# Side-chain preferences of a minibinder against a lipocalin-like protein

The target is a lipocalin-like domain-containing protein from Flavobacteriaceae.

Target sequence: MKVLTTVLFMSFAILSTSCGNDDGNSNESTNGSFTAKINGTNYDAEFVNGFIVVLGTNISISGSEANGNNVVINFPTDAEAGDTFTVGGLQFIGSYDSNNGDGAVASEGTLTISAHDPEAKTVSGTFNFIAEPLASGGTSYNITEGRFSSSYDEL

Starting binder sequence: MKELIELAKEFAKNPKVAYEQAMTLFYMFVKQLVEAKKAGELQKEDVDEVKRLSKKILAKVQNEFQRNDVTAKWNKAIESAEHALQ

Folding the sequences together gives this model.
Amino acid sequence: MKVLTTVLFMSFAILSTSCGNDDGNSNESTNGSFTAKINGTNYDAEFVNGFIVVLGTNISISGSEANGNNVVINFPTDAEAGDTFTVGGLQFIGSYDSNNGDGAVASEGTLTISAHDPEAKTVSGTFNFIAEPLASGGTSYNITEGRFSSSYDEL
Amino acid sequence: MKELIELAKEFAKNPKVAYEQAMTLFYMFVKQLVEAKKAGELQKEDVDEVKRLSKKILAKVQNEFQRNDVTAKWNKAIESAEHALQ
Repeated sequence: MKVLTTVLFMSFAILSTSCGNDDGNSNESTNGSFTAKINGTNYDAEFVNGFIVVLGTNISISGSEANGNNVVINFPTDAEAGDTFTVGGLQFIGSYDSNNGDGAVASEGTLTISAHDPEAKTVSGTFNFIAEPLASGGTSYNITEGRFSSSYDEL
Repeated sequence: MKELIELAKEFAKNPKVAYEQAMTLFYMFVKQLVEAKKAGELQKEDVDEVKRLSKKILAKVQNEFQRNDVTAKWNKAIESAEHALQ
């Protein structure tokens, strides 16, 4: 258990070649798609996770690359297909963390829900945002052509 | 910043806090910090209260690697806020 936890983190992509779906427990939440362009460069997440957060009011979807880059989007749990949310408060929160330690948080952008099945706990949509760095002089990121499809779990 | 502080107080009451919940509060803090700095409205009292609450919340993230990650992120943002107050 303890040894495999460390190996599983490092080898999640590799594990998909040998175990298939040994995951009968909970792996629907780790299967999904999350793609975008970040400053024009393709971003294709290898790990997609979703959770209900903020006392039940928001769904958080993250798309991570094996190198540690991570994009996160948050939107209301009660979102319905066709809803569009603009960055602000808890309506749409977006972020990008690069593996070299710089982080940026959305200052403007939109997210649109394409489908949401609260019984199956699956959600999909599109997004775009401009993320501004926390530190003065840091890098801004233009995240475009965002697409996601994911299940989510209660915490 | 008051709405963030009230939300953080609710999470501080929980016996455990999931990493994703702590990160969502972090993103809210960063957004509000950037806005307050641009407007010249950053208050020492708010930063002190967020700092105090963050220590309670972050100690309740159970996974060591997740706790270390979110703690580093929060500390960096708090340091930025404290610097802006000088």

All structures and effects on binding described here are computed, not measured.

## 1. Leu7→Phe

The Leu7→Phe candidate ranks worse than the starting design, which remains the template, the best design so far and the basis for the next mutation. Leu7, in the binder's first helix, rests against target Val54. With phenylalanine the binder cannot be placed reliably, so a poor fit of the larger ring is only a possible explanation.

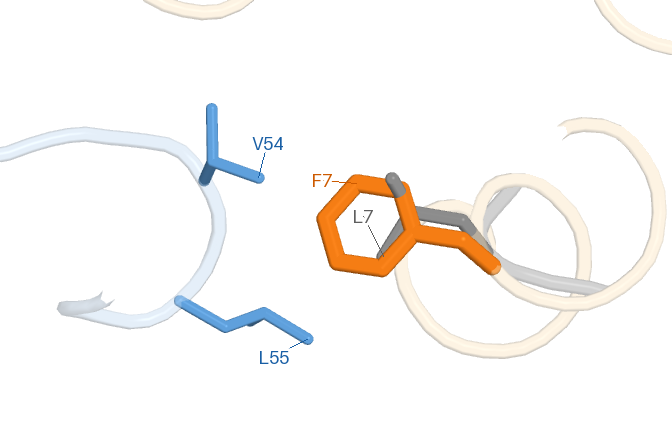
Leu7→Phe beside target Val54 and Leu55, with the old side chain in gray, the new one in orange and target residues in blue. Throughout, dashed lines are the polar contacts of just the one model drawn; the description keeps to bonds found in a majority of the models.

## 2. Glu20→Ala

Glu20→Ala gives a poorer predicted binder and is not kept. Glu20, in the second helix, lies against Phe51 on a target strand. Alanine probably cannot reach that ring, although the modelled complex is too uncertain to show which contacts survive.

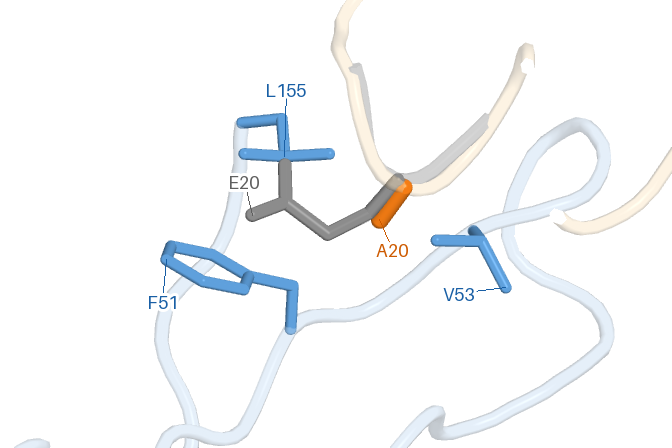
Glu20→Ala, laid onto the template's pose, with target Phe51, Val53 and Leu155.

## 3. Lys31→Gln

Lys31→Gln is predicted to be advantageous, and this candidate becomes the template. Lysine at this second-helix position touches only target Val87. Glutamine hydrogen-bonds to the backbone of target Phe92 and Gly94 and fits among Ile93, Val105 and Ala106. Its neutral amide can both donate and accept hydrogen bonds, which plausibly suits backbone groups in nonpolar surroundings.

The binder also shifts: its Glu3 meets target Leu90, its Glu20 reaches target Leu155, and its Gln21 bonds to the backbone of target Val54.

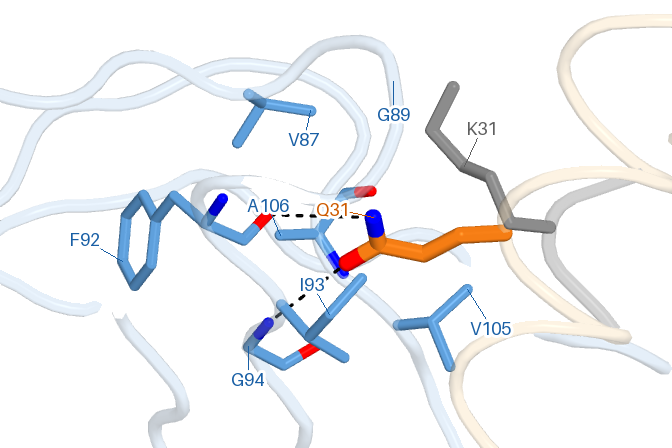
Lys31→Gln with target Val87, Phe92, Ile93, Gly94, Val105 and Ala106.

## 4. Phe11→Val

With Phe11→Val the design ranks better, and the mutation is carried forward. Phenylalanine, in the first helix, spans target loop residues Val54 and Leu55, whereas valine touches Leu55 alone. The binder moves again, and its Gln21 loses the bond to target Val54. Fewer contacts do not explain a gain, but the smaller side chain may let the helix settle more comfortably.

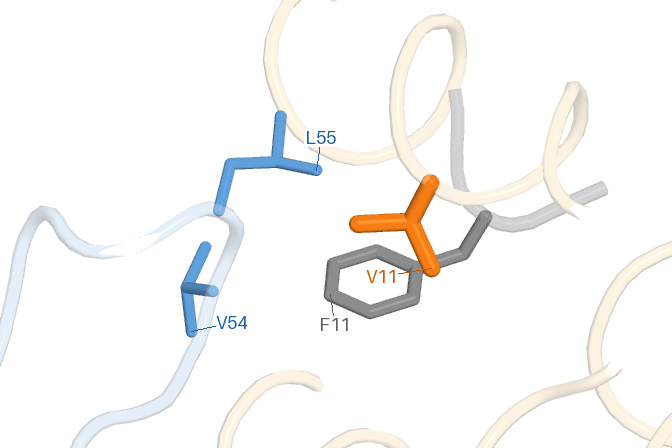
Phe11→Val next to target Val54 and Leu55.

## 5. Gln21→Ser

The Gln21→Ser candidate is a better predicted binder and replaces the template. Glutamine leans on target Leu155, while serine sits against target Val54 and hydrogen-bonds to its backbone. Binder Leu25 now reaches the same valine, suggesting that a short polar residue lets the second helix approach this loop. The gain comes despite binder Glu10 losing its hold on target Leu55, and binder Gln32 its bond to the backbone of target Gly89.

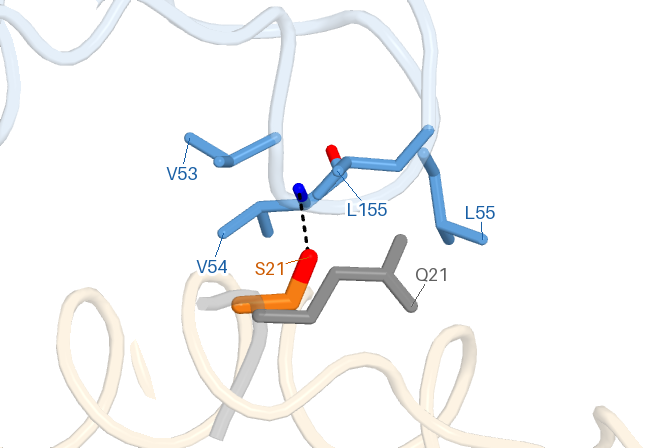
Gln21→Ser among target Val53, Val54, Leu55 and Leu155.

## 6. Val11→Ile

Val11→Ile is predicted to be damaging, so valine stays. Isoleucine keeps the contact with target Leu55 and adds one with Val54, as phenylalanine does. Both larger residues rank below valine, which suggests that extra bulk here crowds the loop.

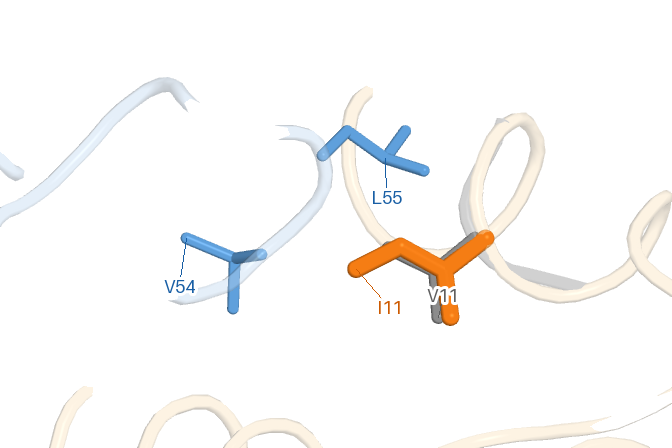
Val11→Ile beside target Val54 and Leu55.

## 7. Asn14→Glu and Glu35→Leu

Together, Asn14→Glu and Glu35→Leu rank better, and both enter the template. In a binder loop, Glu14 settles against target Leu55, which asparagine only grazes. In the second helix, Glu35 has no consistent partner, whereas leucine covers target Val87, Gly88 and Ser107, a patch that may favor an uncharged side chain. Binder Gln32 also gains bonds to the backbone of target Gly88 and Gly89, and binder Val34 meets target Val105. Neither mutation can be credited alone.

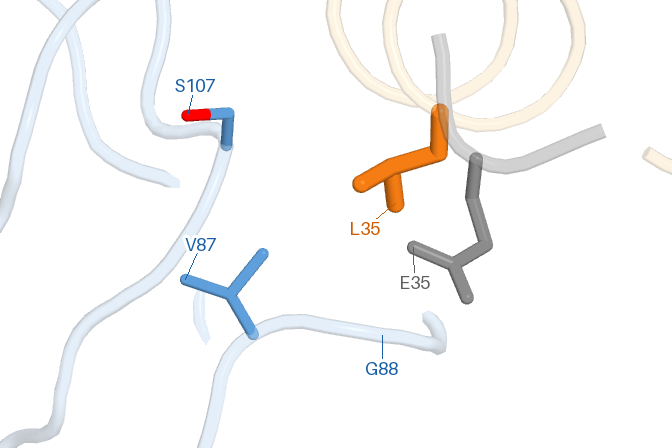
Glu35→Leu with target Val87, Gly88 and Ser107.

## 8. Tyr27→Arg and Leu33→Ala

Combining Tyr27→Arg with Leu33→Ala yields a better predicted binder, which becomes the template. Both lie in the second helix. Arginine keeps tyrosine's contact with target Val72 but gives up the contact with Ser95 and the hydrogen bond to Asp97. Alanine, like leucine, touches target Leu134.

The new contacts arise elsewhere: binder Lys37 bonds to the backbone of target Leu134, while binder Lys38 and Ser80 reach target Ser107 and Ala135, respectively. A smaller residue 33 might permit this closer approach, but the pair does not isolate its effect.

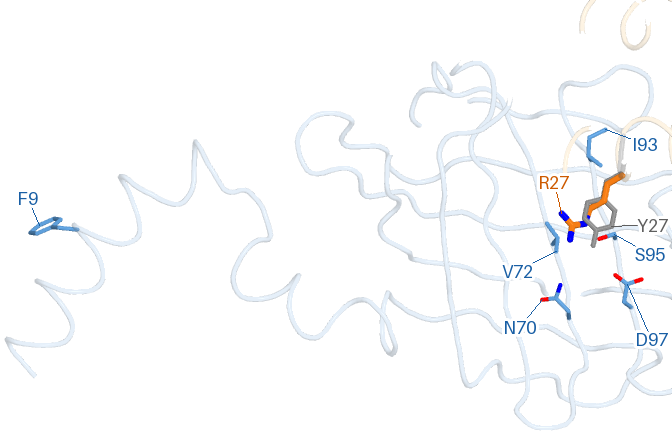
Tyr27→Arg near target Asn70, Val72, Ile93, Ser95 and Asp97.

## 9. Arg27→Tyr and Gln32→Ser

The candidate carrying Arg27→Tyr and Gln32→Ser ranks about level with the template, which is retained. Tyrosine recovers its contact with target Ser95 and its bond to Asp97. Serine loses glutamine's bonds to the backbone of target Gly88 and Gly89 and scarcely reaches Leu90. The effects may cancel, or both may be small.

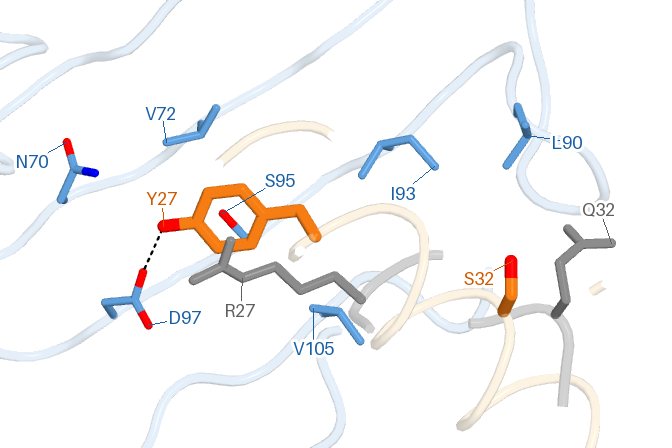
Arg27→Tyr and Gln32→Ser with target Val72, Leu90, Ser95 and Asp97.

## 10. Glu10→Lys

Glu10→Lys is predicted to be tolerated, without a gain, and is not adopted. Either residue at this first-helix position merely brushes target Leu55, which probably explains why reversing the charge matters so little.

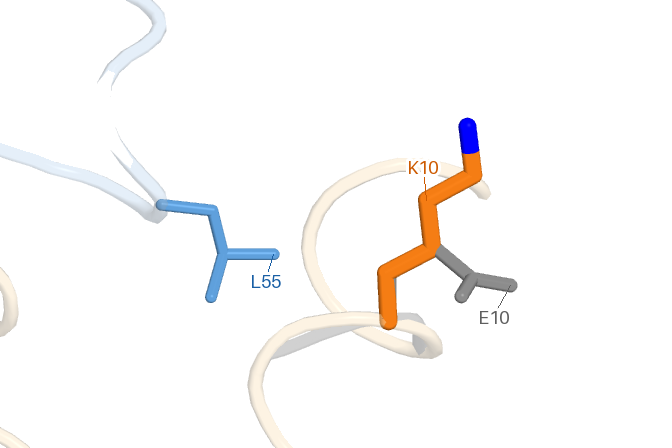
Glu10→Lys beside target Leu55.

## 11. Arg27→Asn

Arg27→Asn leaves the ranking essentially unchanged, and arginine stays. Asparagine trades the steady contact with target Val72 for glancing ones with Val72, Ile93, Ser95 and Val105. Neither the length nor the charge of arginine therefore appears necessary.

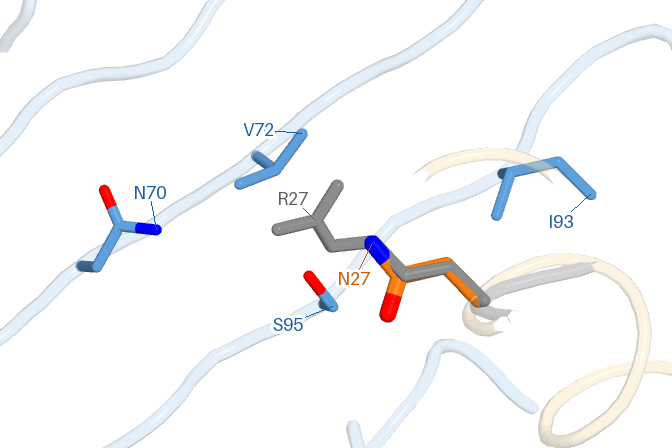
Arg27→Asn facing target Asn70, Val72, Ile93 and Ser95.

## 12. Gln31→Tyr and Lys38→Arg

Gln31→Tyr with Lys38→Arg makes a far poorer predicted binder, and both are discarded. Tyrosine loses the backbone bonds to target Phe92 and Gly94, lying instead along the Val87–Leu90 loop and bonding to the backbone of Gly88 and Gly89. Arginine preserves lysine's salt bridge to target Glu132 but not its close fit against that residue and Ser107.

Binder Leu4 and Val30 also part from target Leu90 and Leu134, respectively, and binder Gln32 loses its bond to target Gly88. The ring may displace its neighbors, though this candidate cannot separate the mutations.

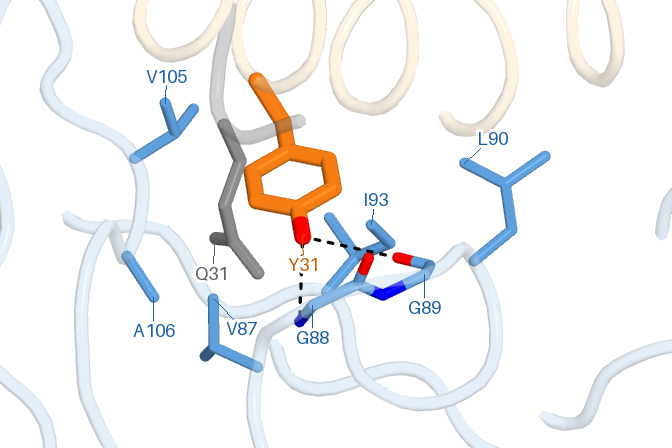
Gln31→Tyr with target Val87 to Leu90, Ile93, Val105 and Ala106.

## 13. Val34→Leu

Val34→Leu ranks about the same, leaving the template as it is. Leucine keeps valine's contacts with target Val105 and Leu134 and extends to Ser107 and Glu132. Binder Arg27 gains a hydrogen bond to target Ser95, but binder Lys38 no longer lies snugly against target Glu132. The larger residue seems to redistribute contact without net benefit.

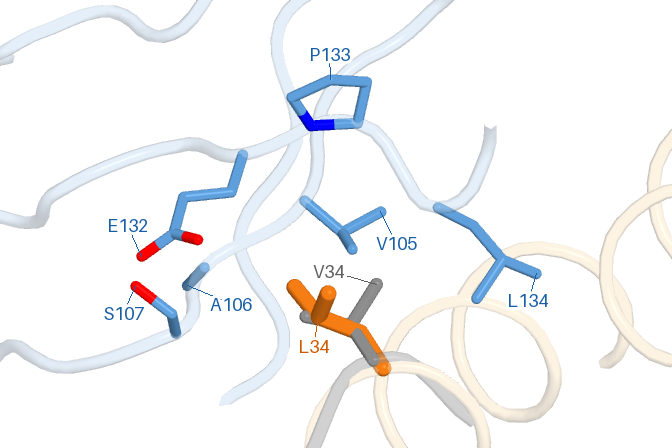
Val34→Leu among target Val105, Ser107, Glu132 and Leu134.

## 14. Gln31→Trp

Gln31→Trp is predicted to be severely damaging, and glutamine is retained. Tryptophan spreads over target Val87 to Leu90, Ile93 and Val105 and bonds to the backbone of Ala106, but forfeits the bonds to Phe92 and Gly94. Binder Leu4, Val30 and Gln32 suffer the same losses as in candidate 12. New hydrogen bonds from binder Thr24 and Arg27 to target Asn74 and Ser95 do not compensate. This single mutation suggests that precise fit at position 31 outweighs breadth of contact.

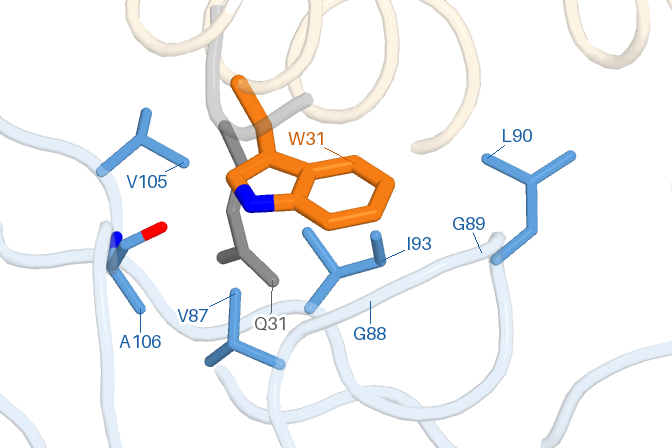
Gln31→Trp with target Val87 to Leu90, Ile93, Val105 and Ala106.

## 15. Glu3→Phe and Val34→Leu

Pairing Glu3→Phe with Val34→Leu is predicted to be neutral, and neither is kept. In the first helix, phenylalanine only skims target Leu90, where glutamate makes steady contact, so the hydrophobic ring finds little to cover. Leu34 repeats the gains and the loss seen in candidate 13.

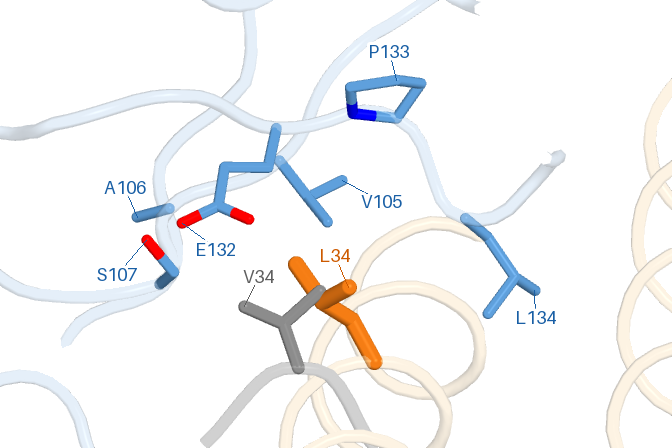
Val34→Leu with target Val105 to Ser107 and Glu132 to Leu134.

## 16. Glu3→Asn

The Glu3→Asn candidate ranks alongside the template and does not replace it. The shorter asparagine largely gives up the contact with target Leu90. As the phenylalanine variant also suggests, this contact probably contributes little.

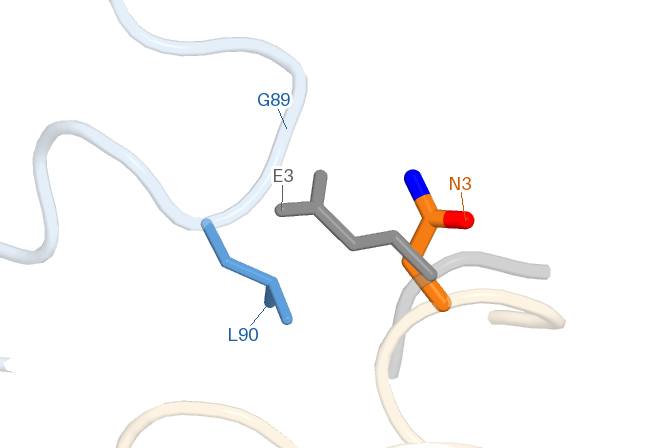
Glu3→Asn near target Gly89 and Leu90.

## 17. Leu7→Arg and Ser21→Asp

Leu7→Arg and Ser21→Asp are predicted to be tolerated together, with no advantage, so the template stands. Arginine maintains the contact with target Val54, reaches Thr57 and Leu90, and hydrogen-bonds to Thr57 and Asn58. Aspartate preserves serine's bond to the backbone of target Val54 but fits less closely against it. A gain at one site could mask a loss at the other.

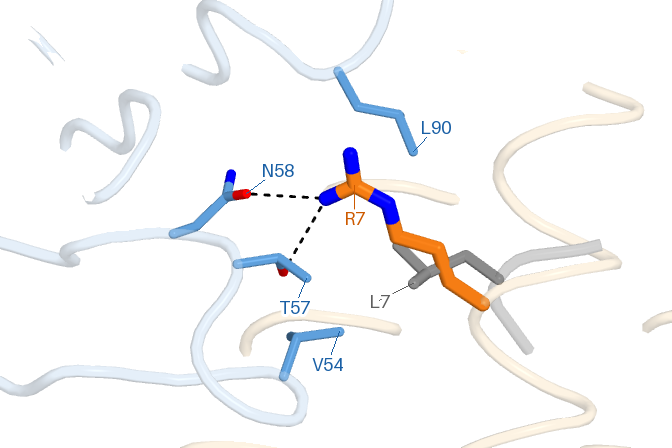
Leu7→Arg with target Val54, Thr57, Asn58 and Leu90.

## 18. Gln31→Tyr and Ser80→Val

With Gln31→Tyr and Ser80→Val, the candidate ranks far worse and is set aside. Valine, in the fourth helix, touches target Leu134 and Ala135 just as serine does. Tyrosine again exchanges the backbone bonds to target Phe92 and Gly94 for bonds to Gly88 and Gly89, with the same losses at binder Leu4, Val30 and Gln32. Given candidates 12 and 14, the aromatic residue is the likely cause.

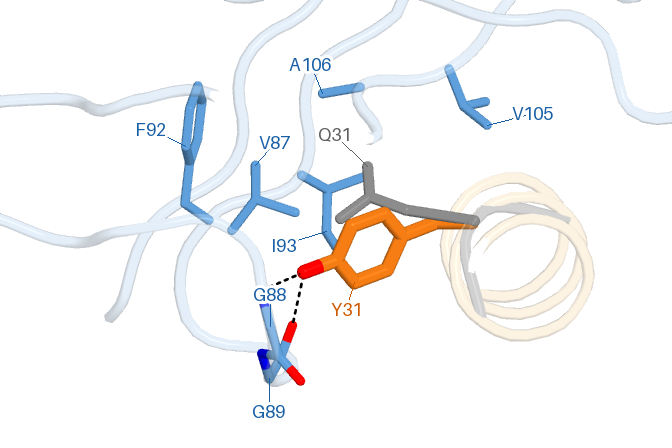
Gln31→Tyr, with the old binder laid onto the new pose, near target Val87 to Gly89, Phe92, Ile93, Val105 and Ala106.

## The best design and what the target favors

Candidate 8 is the best overall and ranks far better than the start, with a confidently predicted interface. It carries Phe11→Val, Asn14→Glu, Gln21→Ser, Tyr27→Arg, Lys31→Gln, Leu33→Ala and Glu35→Leu.

Final binder sequence: MKELIELAKEVAKEPKVAYESAMTLFRMFVQQAVLAKKAGELQKEDVDEVKRLSKKILAKVQNEFQRNDVTAKWNKAIESAEHALQ

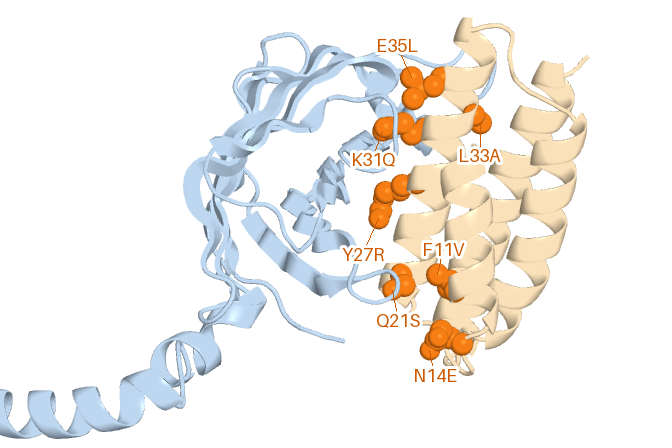
The whole final complex, with the target in pale blue, the binder in pale orange and side chains that differ from the start as orange spheres.

The predictions favor an interface carried by the binder's second helix, with polar side chains that reach the target's backbone. The clearest preference is for glutamine at position 31, bonding to target Phe92 and Gly94. Position 21 suits a short hydrogen-bonding residue such as serine beside target Val54.

Around these, the favored design has nonpolar contacts of moderate size: binder Leu7 and Val11 meet target Val54 and Leu55, and binder Val30, Ala33, Val34 and Leu35 cover the surface formed by target Val87, Val105 and Leu134. Support for Ala33 and Leu35, as for Glu14, comes only from paired mutations. Binder positions 3, 10 and 27 appear permissive, and position 34 accepts leucine.

The predictions argue most strongly against large aromatic residues at binder position 31. They also disfavor residues bulkier than valine at 11 and, with less structural certainty, phenylalanine at 7 or alanine in place of Glu20 beside target Phe51.